# Mutating an antibody Fv against a HypC-family chaperone

The target was a HypC/HybG/HupF family hydrogenase formation chaperone from an Acidimicrobiia bacterium.

Target sequence: MCIGVPGQIVSISEAHAIVDFNGTSRNVSLLTLPEALAGDWIIAHSGFAVKRISPEEATESIKYLVDALDGPDVGSNTEGSIV

Starting Fv, numbered sequentially along each chain: VH: EVQLQQSGAELVRPGASVKLSCTTSGFTITDLFIHWVKQRPEQGLEWIGRLYPGAGDTKYDPKFQGKATITVDTSSNTAYLHLSSLTSEDTAVYYCDGVDGEDIVDYWGPGTSVTVSS VL: DIVMTQSPSSLTVTTGEKVTMTCKSSQSSLNNPLYPLTITWYQQKPGQSPKLLIYWGKKRASGVPDRFTGSGSGTDFTLSISGVQAEDLAVYYCQNAYNDLYTFGAGTKLELK

Predicted complex (target, then binder):
Amino acid sequence: MCIGVPGQIVSISEAHAIVDFNGTSRNVSLLTLPEALAGDWIIAHSGFAVKRISPEEATESIKYLVDALDGPDVGSNTEGSIV
Amino acid sequence: EVQLQQSGAELVRPGASVKLSCTTSGFTITDLFIHWVKQRPEQGLEWIGRLYPGAGDTKYDPKFQGKATITVDTSSNTAYLHLSSLTSEDTAVYYCDGVDGEDIVDYWGPGTSVTVSS
Amino acid sequence: DIVMTQSPSSLTVTTGEKVTMTCKSSQSSLNNPLYPLTITWYQQKPGQSPKLLIYWGKKRASGVPDRFTGSGSGTDFTLSISGVQAEDLAVYYCQNAYNDLYTFGAGTKLELK
């Protein structure tokens, strides 16, 4: 199955958090991670925050996701031909 | 080490029901997401749904609404897939897949073969 | 809601060749503001359960050789195998998530001469 994704908690309301996933915000349940605080980095799976991660782990995971967001651009001169 | 064990092969008649099991060892099932996946003979993988026992939450693919029911018995570390009103279209191997958020990995059971035959 | 289209449906190659297969999502990450990319690749060898190969589009699962490379974004994703080995005979599935529903592609079957 799709493995969880990293995000940063922006705000918490009751048992839910607004989590930023690389510029996209989503409501995520804290039911099984109640100790989480705003500013924490977490892994989410299926709409649940499942684990807190270190800023270092988050940076590495986001690097993989950002690289995956770079589209193969065959018709644009805004290409990122950086190695 | 997490291991998932699945119940044995089933030979059943059309219109019957079957209940397949998936037992975790080496881990508490409440720490996993349990996904169920169908694979018809010589065909691809289809996601049925998942259970998150820690939250008591389930979600299904719309195609399996009314066909499949996923439950858990946390005291036995066992998840169940109940399939109802069986037809030949339900003949498949059924896998359970445990997703562990702590290790960012998944663990697949060996599959249970279900054959629906007249 | 989401359709994953894999191509080709099968490939026949000799060991040592480079293999490339693609997976296309009907939903673009650019059109999905919630979370654009959870592409996962699975390997299923004959008679075996699927095995996690690549997650987050590019990251190899533990024990996966570095000849396996995931790439792409948006709607178009690629799995490449540099220097195919005999043990790579399998069907390869891409998988994506959208609105917490999961969808597999139809698979690409890798055969060796």

All structures and effects described here were computed, not measured.

## 1. Heavy-chain D106->F

Mutant D106->F was predicted to bind far worse than the reference, initially the starting Fv. The CDR-H3 aspartate had hydrogen-bonded to the backbone of target M1. Phenylalanine cannot make that bond, which may explain why the mutant had no reliable placement.

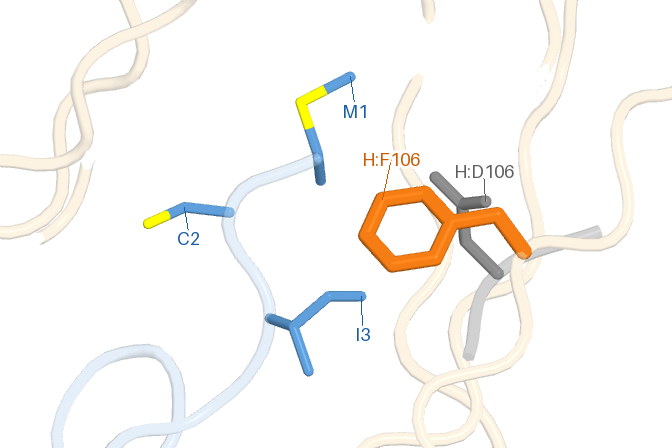
Heavy-chain D106->F overlaid on the reference pose near target M1, C2 and I3, with the old side chain gray, the new one orange and target residues blue. These views use one predicted model apiece and draw its polar contacts as dashes; some don't hold up in repeat predictions, and the text doesn't count them.

## 2. Heavy-chain E102->P / light-chain Y55->A/D100->N

Predicted binding dropped with these mutations, and the binding mode became uncertain. Heavy-chain E102 had made a backbone hydrogen bond to target K51, light-chain Y55 had touched target I3, and light-chain D100 had formed a salt bridge with target R26. Proline lacks a backbone NH, alanine a ring and asparagine a charge, so any could have contributed.

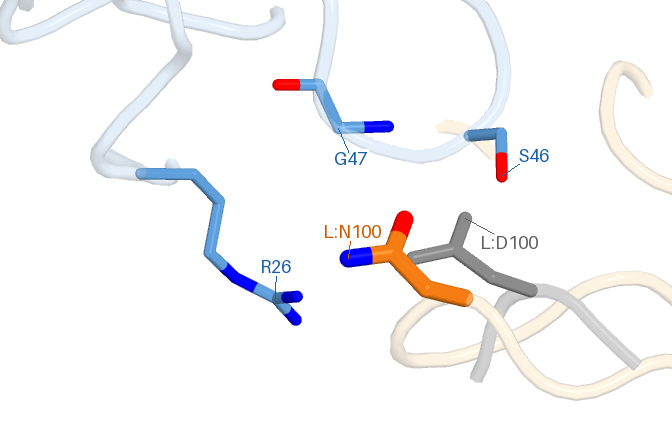
Light-chain D100->N with target R26, S46 and G47.

## 3. Heavy-chain I104->W

For predicted binding, I104->W was very harmful. The isoleucine had nestled against target I3 and I43, whereas the mutant could not be positioned dependably. Tryptophan is also hydrophobic, but was probably too bulky here.

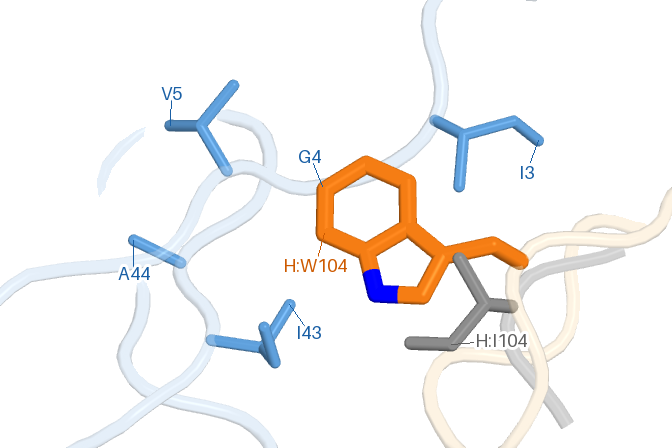
Heavy-chain I104->W overlaid on the reference pose near target I3, G4 and I43.

## 4. Light-chain Y102->K

Grafting Y102->K onto the reference greatly loosened its modelled grip. The CDR-L3 tyrosine had lain against target M1, C2 and H45, and no clear arrangement emerged without it. Lysine likely put a charge where an uncharged ring fitted.

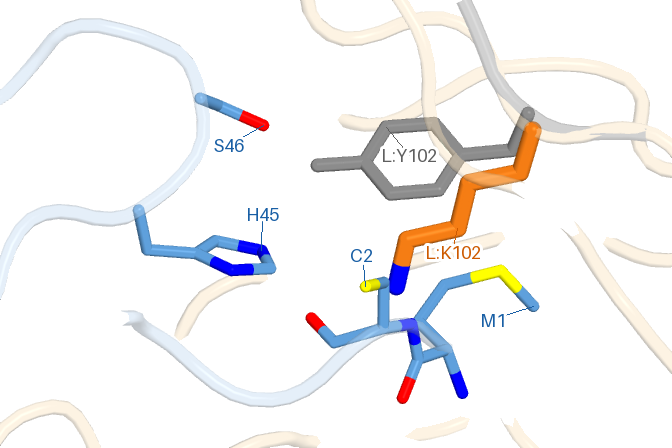
Light-chain Y102->K overlaid on the reference pose near target M1, C2 and H45.

## 5. Heavy-chain F33->M

Introducing F33->M sharply lowered predicted binding and left the complex ill-defined. The CDR-H1 phenylalanine had covered target H45, S46, F48 and V50. Flexible methionine presumably could not replace its flat, nonpolar face.

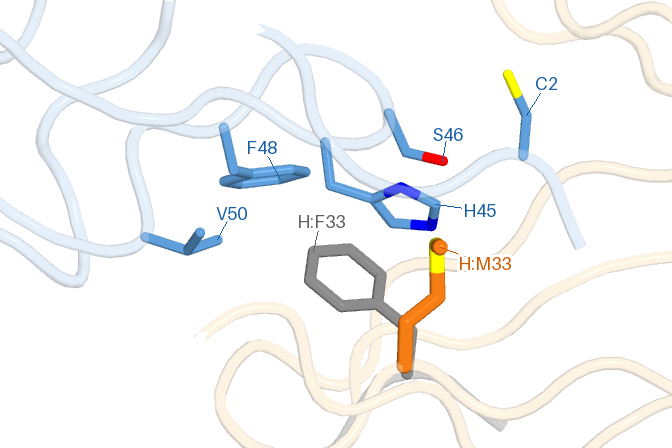
Heavy-chain F33->M overlaid on the reference pose near target H45, F48 and V50.

## 6. Heavy-chain Y52->M/D57->W / light-chain K59->L

This mutant behaved as a weaker binder in the prediction. Heavy-chain M52 and W57 both kept contact with target F48 and reached L31, but the tyrosine's hydrogen bond to target T32 vanished. Light-chain L59 still touched target Y64. The Fv shifted, and light-chain Y35 left target V5 and F21. The added hydrophobic contact apparently did not offset these losses.

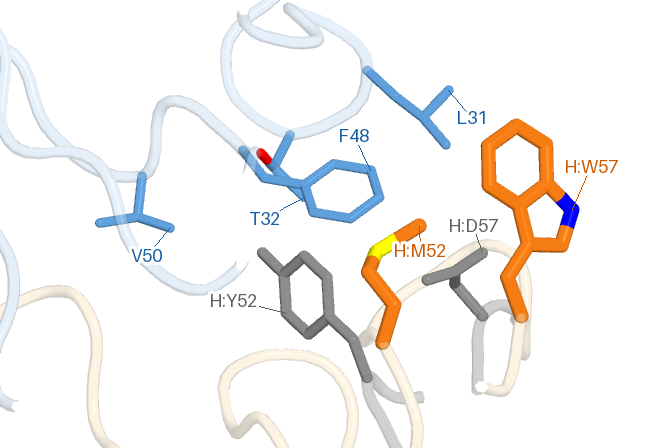
Heavy-chain Y52->M/D57->W with target L31, T32 and F48.

## 7. Heavy-chain D57->E

Predicted binding stayed about level with D57->E, and the reference was retained. Both acids rested against target F48, suggesting room for an extra methylene but no benefit from it.

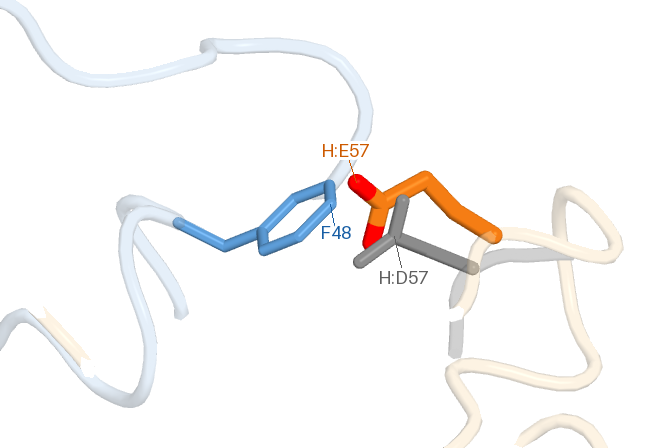
Heavy-chain D57->E with target F48.

## 8. Light-chain Y102->R

Y102->R was highly detrimental to computed binding. As with lysine, no trustworthy arrangement replaced the tyrosine's contacts with target M1, C2 and H45. Arginine's planar tip is still charged, and a cation near the target's amino terminus may be unfavorable.

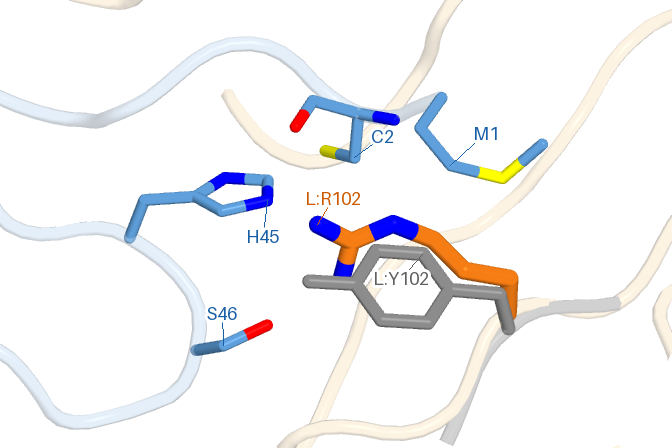
Light-chain Y102->R overlaid on the reference pose near target M1, C2 and H45.

## 9. Heavy-chain F33->L

Placing F33->L on the reference severely weakened its predicted hold, leaving its orientation unresolved. Like methionine, leucine preserved hydrophobicity, so the target patch around H45, F48 and V50 seemed to require the ring's shape too.

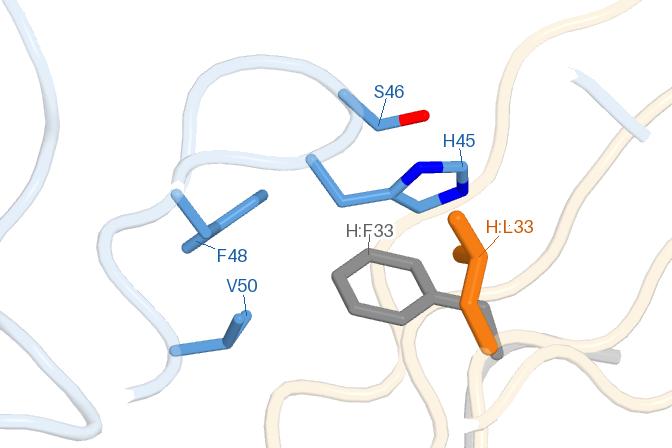
Heavy-chain F33->L overlaid on the reference pose near target H45, F48 and V50.

## 10. Heavy-chain G101->Y

Introducing G101->Y raised predicted binding, and this mutant became the reference. Glycine had only grazed target V50 and K51, whereas tyrosine pressed against V50, plausibly filling unused space beside CDR-H3. Heavy-chain F33 also reached target T32, although heavy-chain Y52 lost its hydrogen bond there.

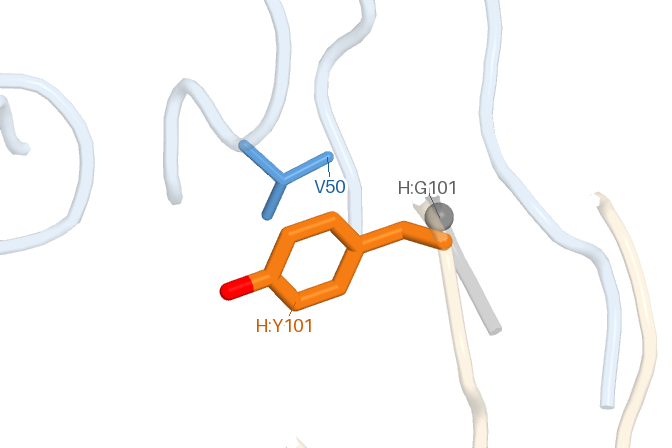
Heavy-chain G101->Y with target V50.

## 11. Light-chain N31->H/K59->M/Q95->M

This mutant was modelled as a poorer binder than the new reference. Position 31 made no lasting target contact before or after, and position 59 stayed on target Y64. Light-chain M95 touched target M1 and C2 but lacked glutamine's hydrogen bond to the C2 backbone. That was a plausible cost, though no mutant isolated it.

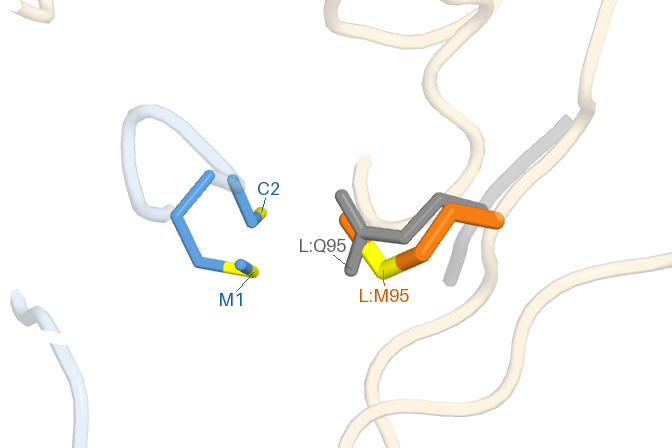
Light-chain Q95->M with target M1 and C2.

## 12. Heavy-chain F33->T

Computed binding fell steeply with F33->T, and the fit became uncertain. Small, polar threonine probably could not span target T32, H45, F48 and V50 as phenylalanine had.

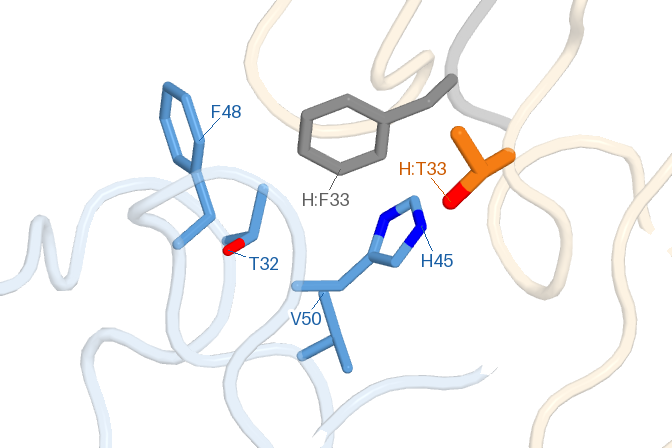
Heavy-chain F33->T with target T32, H45, F48 and V50.

## 13. Light-chain T38->S

For predicted binding, T38->S was essentially inconsequential, and it was not carried forward. Both residues merely brushed target C2 and V5, so threonine's methyl group seemed to contribute little.

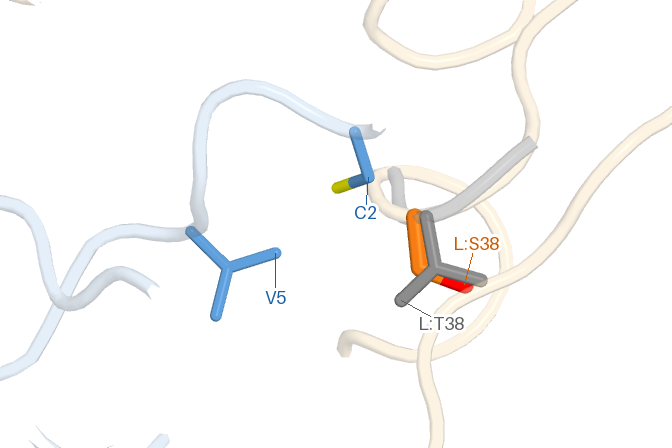
Light-chain T38->S with target C2 and V5.

## 14. Light-chain P33->Y/Y35->W/N99->D

Grafting P33->Y/Y35->W/N99->D onto the reference improved its modelled grip, and all three were kept. Light-chain Y35 had no stable target contact in the reference, but as the Fv shifted, W35 settled against target F21, N22, I62 and L65. Light-chain D99 turned a glancing contact with target R26 into a salt bridge, while Y33, like the proline before it, only skimmed the target. The larger ring and complementary charge were both plausible contributors, but neither was tested alone.

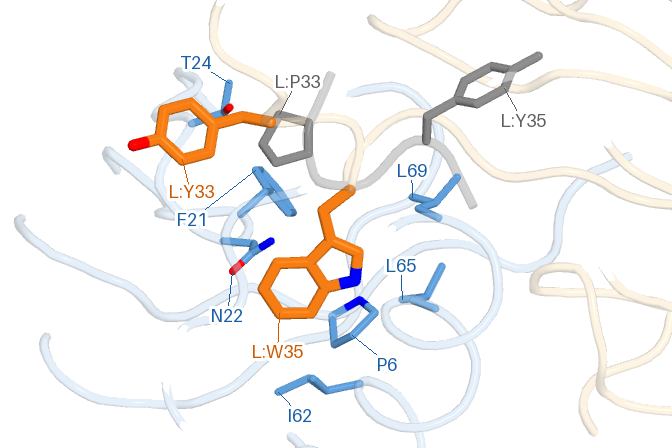
Light-chain Y35->W/P33->Y, with the old binder overlaid on the new pose, near target F21, N22, I62 and L65.

## 15. Light-chain L34->Q

Introducing L34->Q increased predicted binding, giving a new reference. Neither leucine nor glutamine touched the target consistently, so direct contacts did not explain the gain. The Fv moved again: light-chain Y33 took over target F21 from W35, which gained target V5 and a hydrogen bond to the P6 backbone. Glutamine may have helped CDR-L1 present these neighbors.

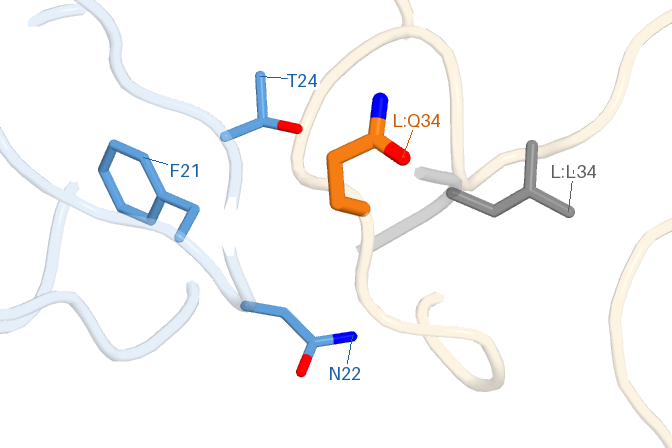
Light-chain L34->Q, with the old binder overlaid on the new pose, near target F21, N22 and T24.

## 16. Heavy-chain F33->Y / light-chain T38->G/K58->P

This mutant was predicted to be a severely compromised binder. Heavy-chain Y33 kept target T32 and V50 but lost H45, S46 and F48. Light-chain G38 gave up threonine's marginal contacts, while P58 stayed on target Y64. The complex rearranged, costing light-chain L37 its backbone hydrogen bond with target L65. The added hydroxyl may have fitted poorly, but glycine or proline could equally have disturbed the loops.

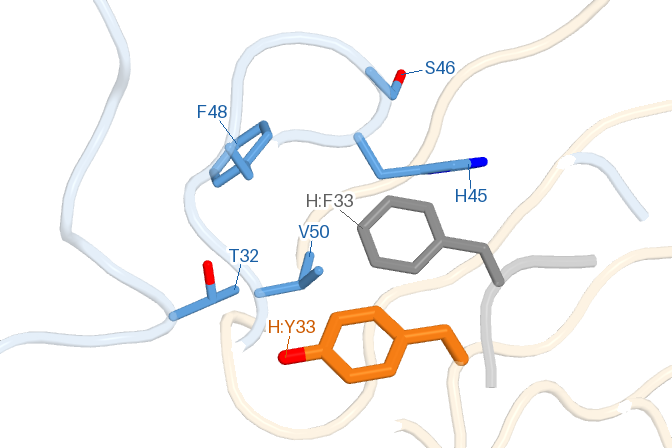
Heavy-chain F33->Y with target T32, H45, F48 and V50.

## What the target wants from a binder

The best design was mutant 15, carrying heavy-chain G101->Y and light-chain P33->Y/L34->Q/Y35->W/N99->D. It had a confidently modelled interface and far better predicted binding than the starting Fv.

Final sequence: VH: EVQLQQSGAELVRPGASVKLSCTTSGFTITDLFIHWVKQRPEQGLEWIGRLYPGAGDTKYDPKFQGKATITVDTSSNTAYLHLSSLTSEDTAVYYCDGVDYEDIVDYWGPGTSVTVSS VL: DIVMTQSPSSLTVTTGEKVTMTCKSSQSSLNNYQWPLTITWYQQKPGQSPKLLIYWGKKRASGVPDRFTGSGSGTDFTLSISGVQAEDLAVYYCQNAYDDLYTFGAGTKLELK

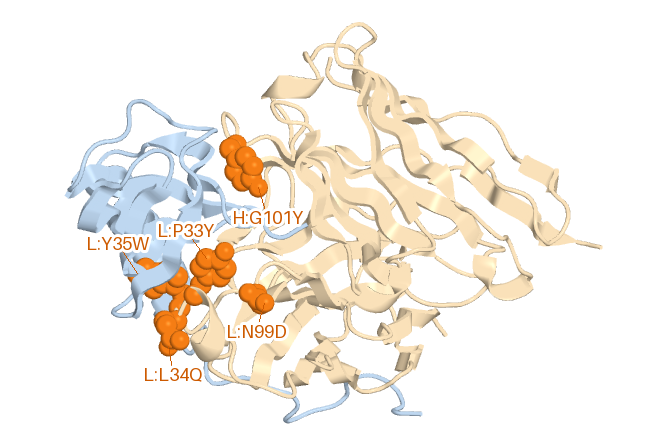
The final complex, with the target pale blue, the binder pale orange and the mutated side chains as orange spheres.

The predictions favored enclosing the target's amino terminus with both polar and aromatic groups. Heavy-chain D97 and D106 and light-chain Y42 and Q95 hydrogen-bonded to the backbone of target M1 or C2, with light-chain Y102 alongside and compact heavy-chain I104 on target I3.

Around target H45, F48 and V50, they favored phenylalanine at heavy-chain 33, with tyrosine at heavy-chain 101 next to it. In the light chain, the favored combination placed aromatics at 33 and 35 across target V5, F21, I62 and L65, glutamine between them, and aspartate at 99 facing target R26.

The predictions argued against replacing heavy-chain F33 with a nonaromatic residue, putting a bulky ring at heavy-chain 104 or 106, or placing a positive charge at light-chain 102. Conservative changes at heavy-chain 57 and light-chain 38 were tolerated without predicted gain.